User: The target is a carrier domain-containing protein from Streptomyces.

Target sequence: MFNGAANEAFSDVDGISRVIGAEMGDILSRVPLTPDEDFAASGGDSLRAVDLINRLVDRWHPVEGDAAERLRAALVTAVFDQATPGHLAAVVVAESRPPAT

Starting nanobody, numbered sequentially along the chain: QVQLVESGGGLVQAGGSLRLSCAASGRTDSINAMGWFRQAPGKEREFVAVVDWPSGSTDYAHSVKGRFTISRDNAKNTVYLQMNSLKPEDTAVYYCAVLPTEGGRLRPGYWGQGTQVTVSS

Expert: All structures and binding effects discussed here are computed, not measured.

User: What do R107F and P108K do in the nanobody's CDR3?

Expert: The pair is predicted to be neutral, so the starting design stays the baseline. Binder residue 107 only grazes target A40 either way. P108 brushes target D38, A40, F80 and D81, and lysine reaches only D81. Neither side chain seems to contribute much here.

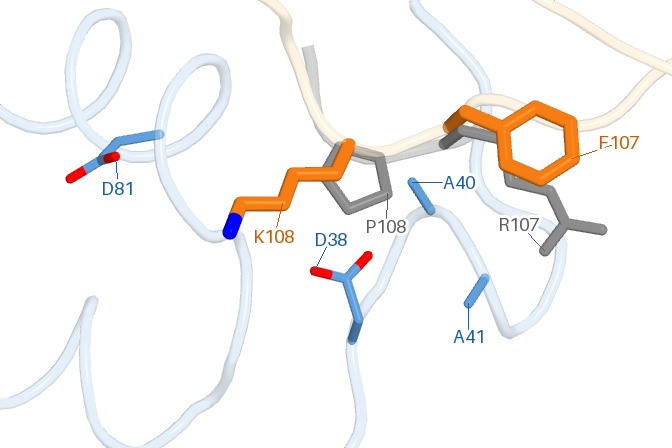
R107F and P108K near target D38, A40 and D81, with old side chains gray, new ones orange and target residues blue. In every panel, a dashed line is a polar contact in that particular model; the description keeps to bonds found in a majority of the models.

User: What about D52N with R107G?

Expert: This mutant is predicted to weaken binding and has no reliable placement on the target. In the baseline, CDR2's D52 hydrogen-bonds to target S46. Asparagine may be a poorer acceptor, or glycine may loosen CDR3, but the effects can't be separated.

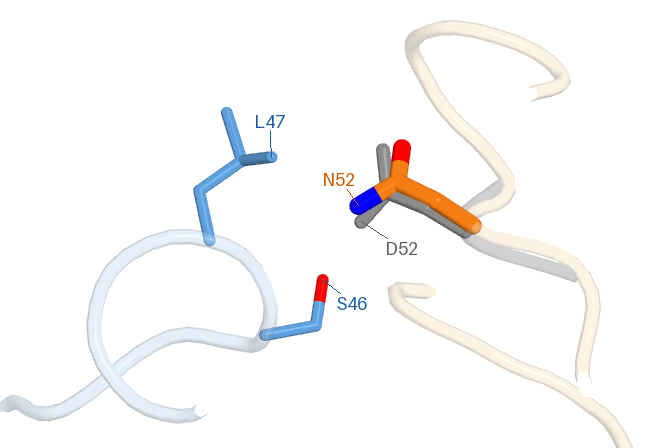
D52N laid onto the baseline pose, beside target S46 and L47.

User: And L99Y in CDR3?

Expert: It brings a large predicted loss. Binder L99 rests against target F80, while the tyrosine mutant yields no dependable complex. The larger ring may not fit among its present neighbors.

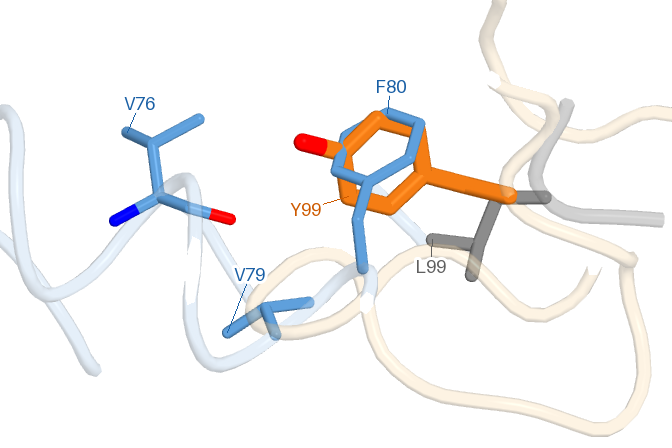
L99Y laid onto the baseline pose, near target V76, V79 and F80.

User: How do R105F and G109R fare, both in CDR3?

Expert: The modelled interaction gets much weaker. Binder R105 lies against target G43, and G109 makes a backbone hydrogen bond with target F80. Replacing the glycine could crowd that close approach, though the mutant's arrangement is uncertain and either mutation could be responsible.

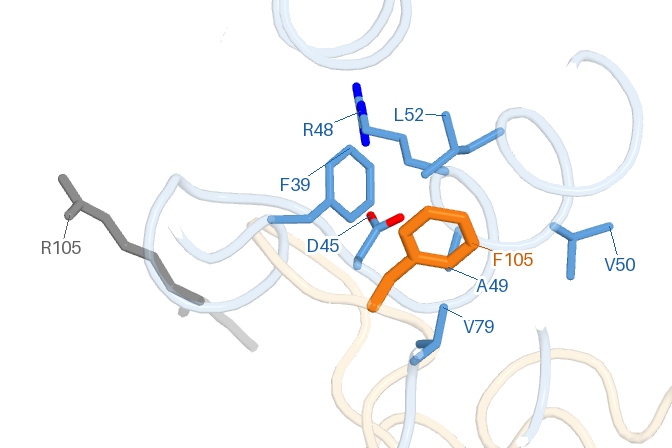
R105F laid onto the baseline pose, with target F39, D45, R48 and V79.

User: What happens with G35Q, at the end of CDR1?

Expert: It is predicted to be strongly deleterious. Binder G35 sits just within reach of target F80, and with glutamine no clear binding mode emerges. Having no side chain here probably leaves room for the target's ring.

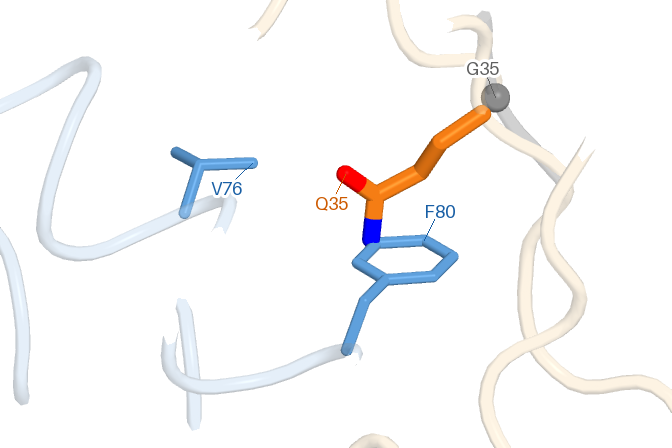
G35Q laid onto the baseline pose, near target V76 and F80.

User: Suppose N32F in CDR1 is combined with P108F.

Expert: That scores below the baseline. Binder N32 contacts target S46, with a backbone hydrogen bond, while P108 touches the target only lightly. Two added rings may be hard to accommodate, but the mutant's position is too uncertain to tell.

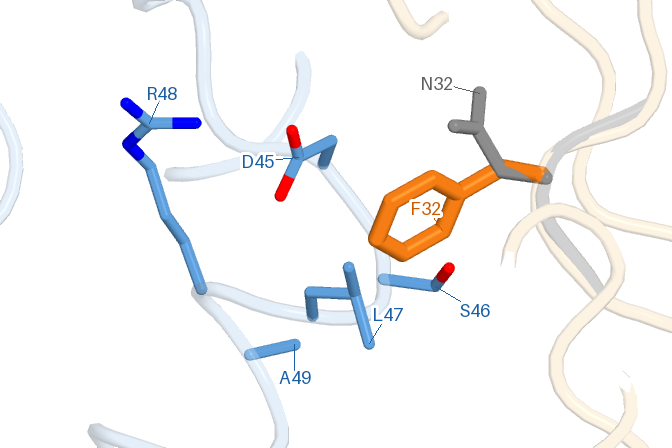
N32F laid onto the baseline pose, beside target D45, S46 and L47.

User: What does A97W do at the base of CDR3?

Expert: It is predicted to weaken binding sharply. The methyl group of binder A97 meets target F80, and the tryptophan mutant has no trustworthy fit. The indole plausibly takes space that F80 needs.

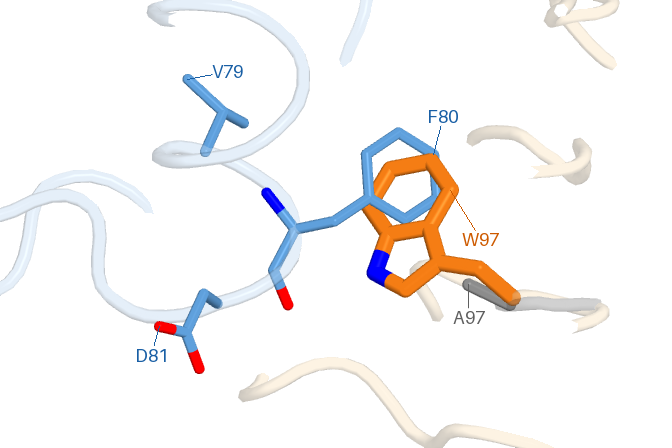
A97W laid onto the baseline pose, near target V79, F80 and D81.

User: And N32Y together with P108L?

Expert: The predicted loss is large, and the complex is again poorly defined. As before, an aromatic ring replaces the binder's asparagine next to target S46, and CDR3 gives up a proline. Crowding or a changed loop shape could explain it.

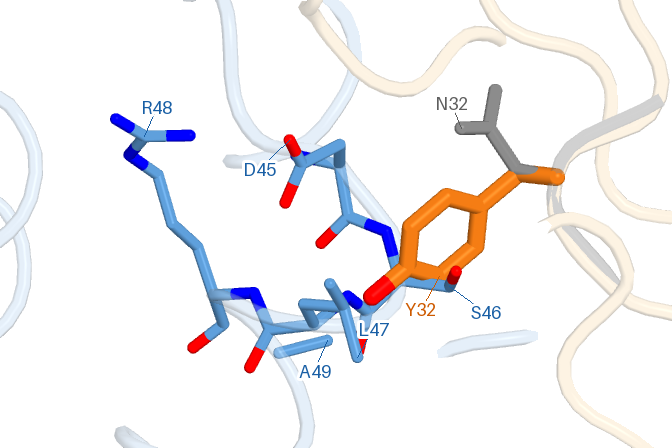
N32Y laid onto the baseline pose, beside target D45, S46 and L47.

User: How does L99H compare?

Expert: It scores far below the baseline, which remains the starting design. Leucine gives target F80 a nonpolar partner, whereas the histidine mutant cannot be placed with confidence. A rigid, polar ring may suit this spot poorly in the current arrangement.

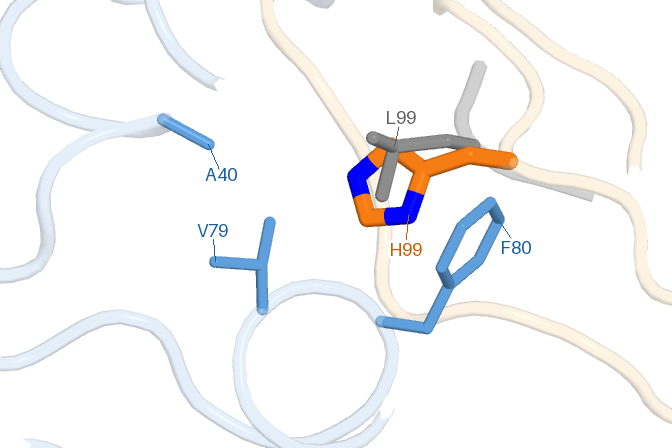
L99H with target A40, V79 and F80.

User: What about V50F in CDR2 with L106V in CDR3?

Expert: This is a large predicted gain and becomes the baseline. Binder V50 contacts only target F80, but phenylalanine also reaches the target's V50 and V76, apparently covering more of a hydrophobic patch. Binder V106 keeps contact with target A40 and D45, without L106's backbone hydrogen bonds to A40, A41 and G44. New hydrogen bonds join the backbone of binder Y60 to target R72, and binder W111 to target D81. Neither mutation can take sole credit.

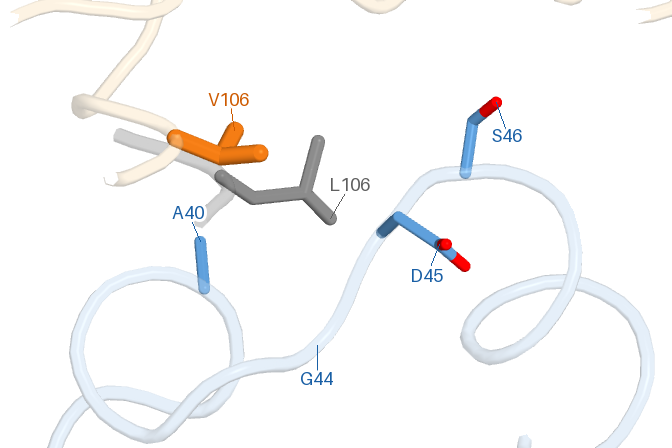
L106V beside target A40, G44, D45 and S46.

User: From there, what do F50I and CDR3's V98W do?

Expert: They make the modelled interaction much weaker. Binder I50 keeps target F80 but loses the target's V50 and V76, while residue 98 only skims F80 either way. Binder V106 leaves target A40 and D45, and binder H62 loses its backbone hydrogen bond to target E69. Gains such as a salt bridge from binder R107 to target D38 don't compensate. This fits a need for the ring at 50, though V98W may share the blame.

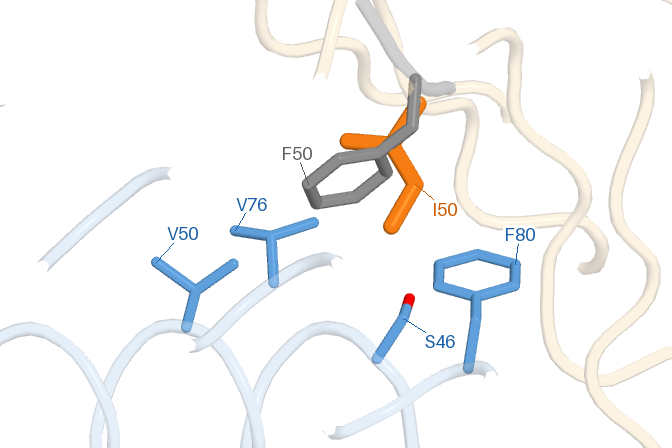
F50I facing target S46, V50, V76 and F80.

User: And A33V in CDR1?

Expert: It is predicted to be highly deleterious. Alanine just reaches target S46 and F80, and valine presses on both, but binder F50 loses target F80 and binder N32 loses target D45. The extra bulk seems to displace more useful contacts.

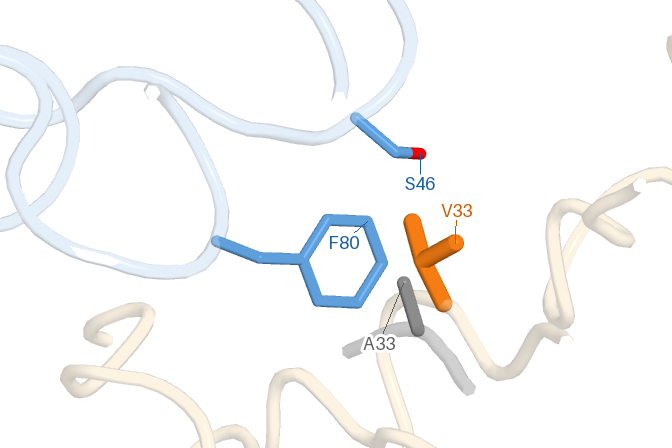
A33V near target S46 and F80.

User: What comes of G104S and V106P in CDR3?

Expert: They are predicted to strengthen binding, and both are carried forward. Binder residue 104, previously without stable contact, now brushes target A41. P106 trades valine's contacts with target A40 and D45 for a light touch on Q82, and binder G109 loses its backbone bond to target F80. Meanwhile binder L99 gains target A40 and S46, and F50 also gains S46. The benefit may come from a reshaped loop.

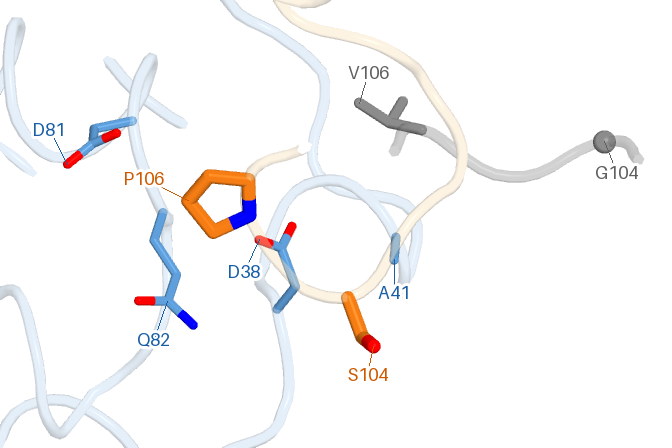
G104S and V106P near target D38, A41, D81 and Q82, with the old binder laid onto the new pose.

User: How about N32L with CDR2's S55I?

Expert: The result is a predicted loss. Binder L32 still meets target D45 but lacks asparagine's hydrogen bond to the backbone of target G44. Residue 55 stays marginal against target L47. Binder F50, D52 and L99 also lose target S46, L47 and A40, respectively. The missing polar group is a plausible cause, though it isn't isolated.

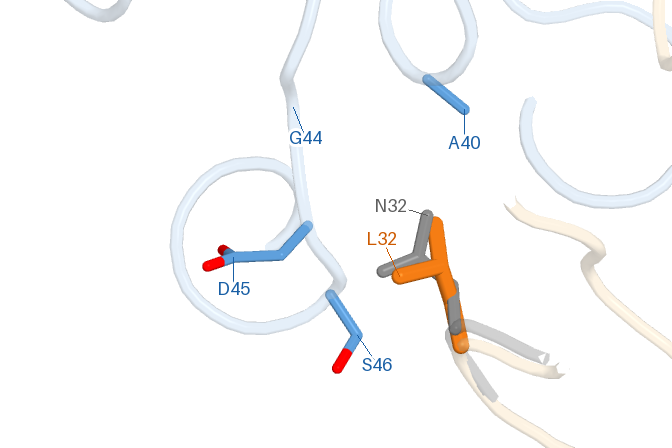
N32L beside target A40, G44, D45 and S46.

User: And S55W alone?

Expert: It scores below the baseline. Tryptophan leans on target L47, which serine hardly reaches, but binder D52 loses L47 and binder F50 loses target S46. Bulk at this edge may push its neighbors away.

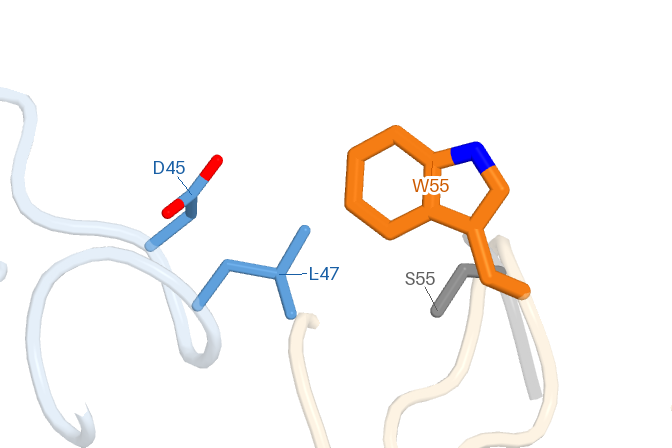
S55W near target D45 and L47.

User: What does L99Y do on the current baseline?

Expert: Here it is predicted to be beneficial, and it joins the baseline. Tyrosine keeps leucine's contacts with target A40, S46, V79 and F80, adds D45 and A49, and hydrogen-bonds to the backbone of G44. Binder E102 gains target G43, while binder F50 loses target S46. The same mutation is a large predicted loss in the starting design, so the intervening changes probably open a suitable site for the ring.

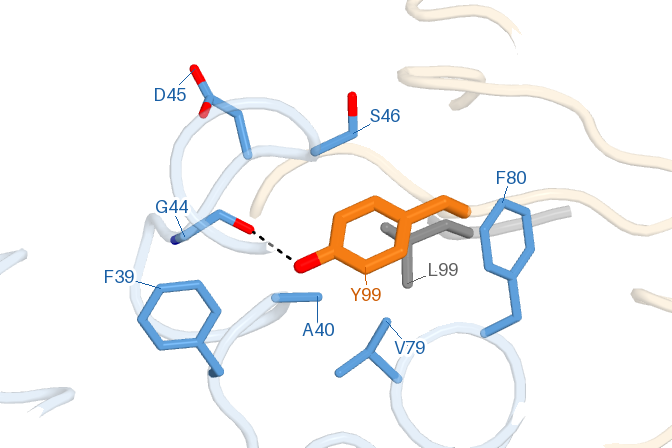
L99Y among target A40, G44, D45, S46, V79 and F80.

User: What if Y99E follows?

Expert: Predicted binding weakens greatly, and no convincing complex remains. Glutamate removes the binder's ring and would probably bury a negative charge near target V79, F80 and the acidic D45.

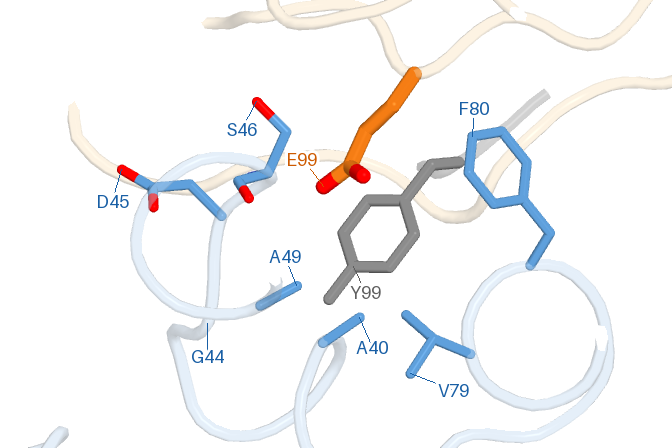
Y99E with target G44, D45, V79 and F80.

User: What about D59Q in CDR2 and E102K in CDR3?

Expert: Together they are predicted to be neutral, so the baseline stands. Binder residue 59 exchanges a salt bridge with target R72 for contact with the target's V50, and binder H62 loses its backbone bond to target E69. Residue 102 lies against target G43 with either charge. These charges appear dispensable, unless the effects cancel.

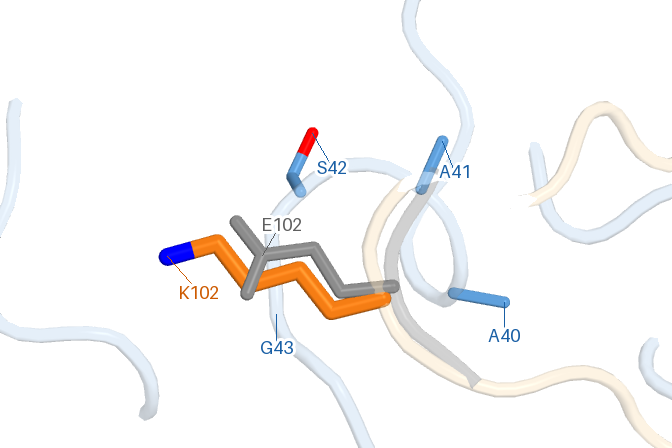
E102K near target A41, S42 and G43.

User: And A97S with Y99F?

Expert: The modelled interaction gets weaker. Binder F99 retains tyrosine's nonpolar contacts but not the hydrogen bond to target G44, and residue 97 only grazes target F80 either way. Binder W111 loses F80, while N32 gains a hydrogen bond to target S46. Tyrosine's hydroxyl probably helps, but the polar serine may also have a cost.

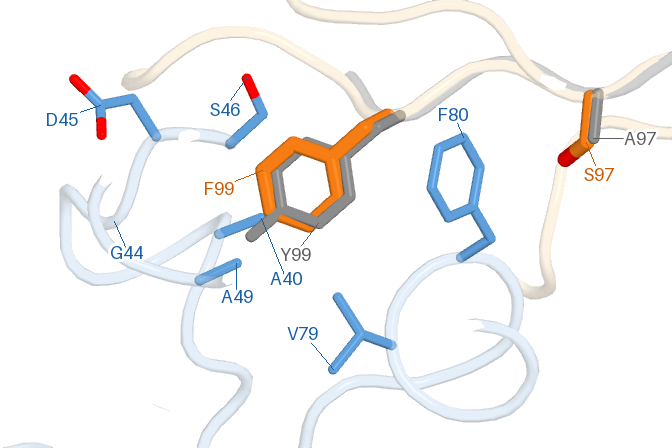
A97S and Y99F with target G44, S46, V79 and F80.

User: Which design comes out best, and what does this target want?

Expert: The best carries V50F, L99Y, G104S and L106P. It scores far above the starting design, with a confidently predicted interface.

Final sequence: QVQLVESGGGLVQAGGSLRLSCAASGRTDSINAMGWFRQAPGKEREFVAFVDWPSGSTDYAHSVKGRFTISRDNAKNTVYLQMNSLKPEDTAVYYCAVYPTEGSRPRPGYWGQGTQVTVSS

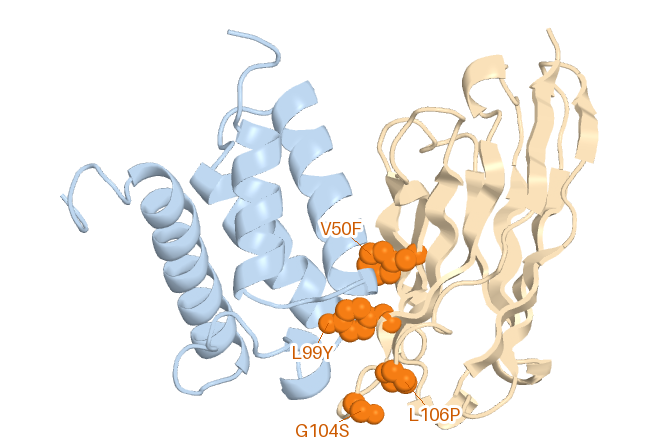
The final complex, with the target pale blue, the binder pale orange and side chains that differ from the start as orange spheres.

The predictions favor aromatic cover for the target's hydrophobic helical surface. Binder F37, F50, Y99 and W111 surround target F80, with F50 extending to the target's V50 and V76, and binder F47 meeting target A73 and V76. Tyrosine suits position 99, offering both a ring and a hydrogen bond to target G44, but is favored only after the changes at 50, 104 and 106.

Around that core, the predictions favor keeping polar N32 and D52 in the binder, both hydrogen-bonded to target S46. Binder Y60 and H62 add hydrogen bonds to target R72 and E69, while the charges at binder 59 and 102 seem less important. They disfavor added bulk at binder 33, 35, 55 and 97, and a negative charge at 99, even where a larger side chain makes new contacts of its own.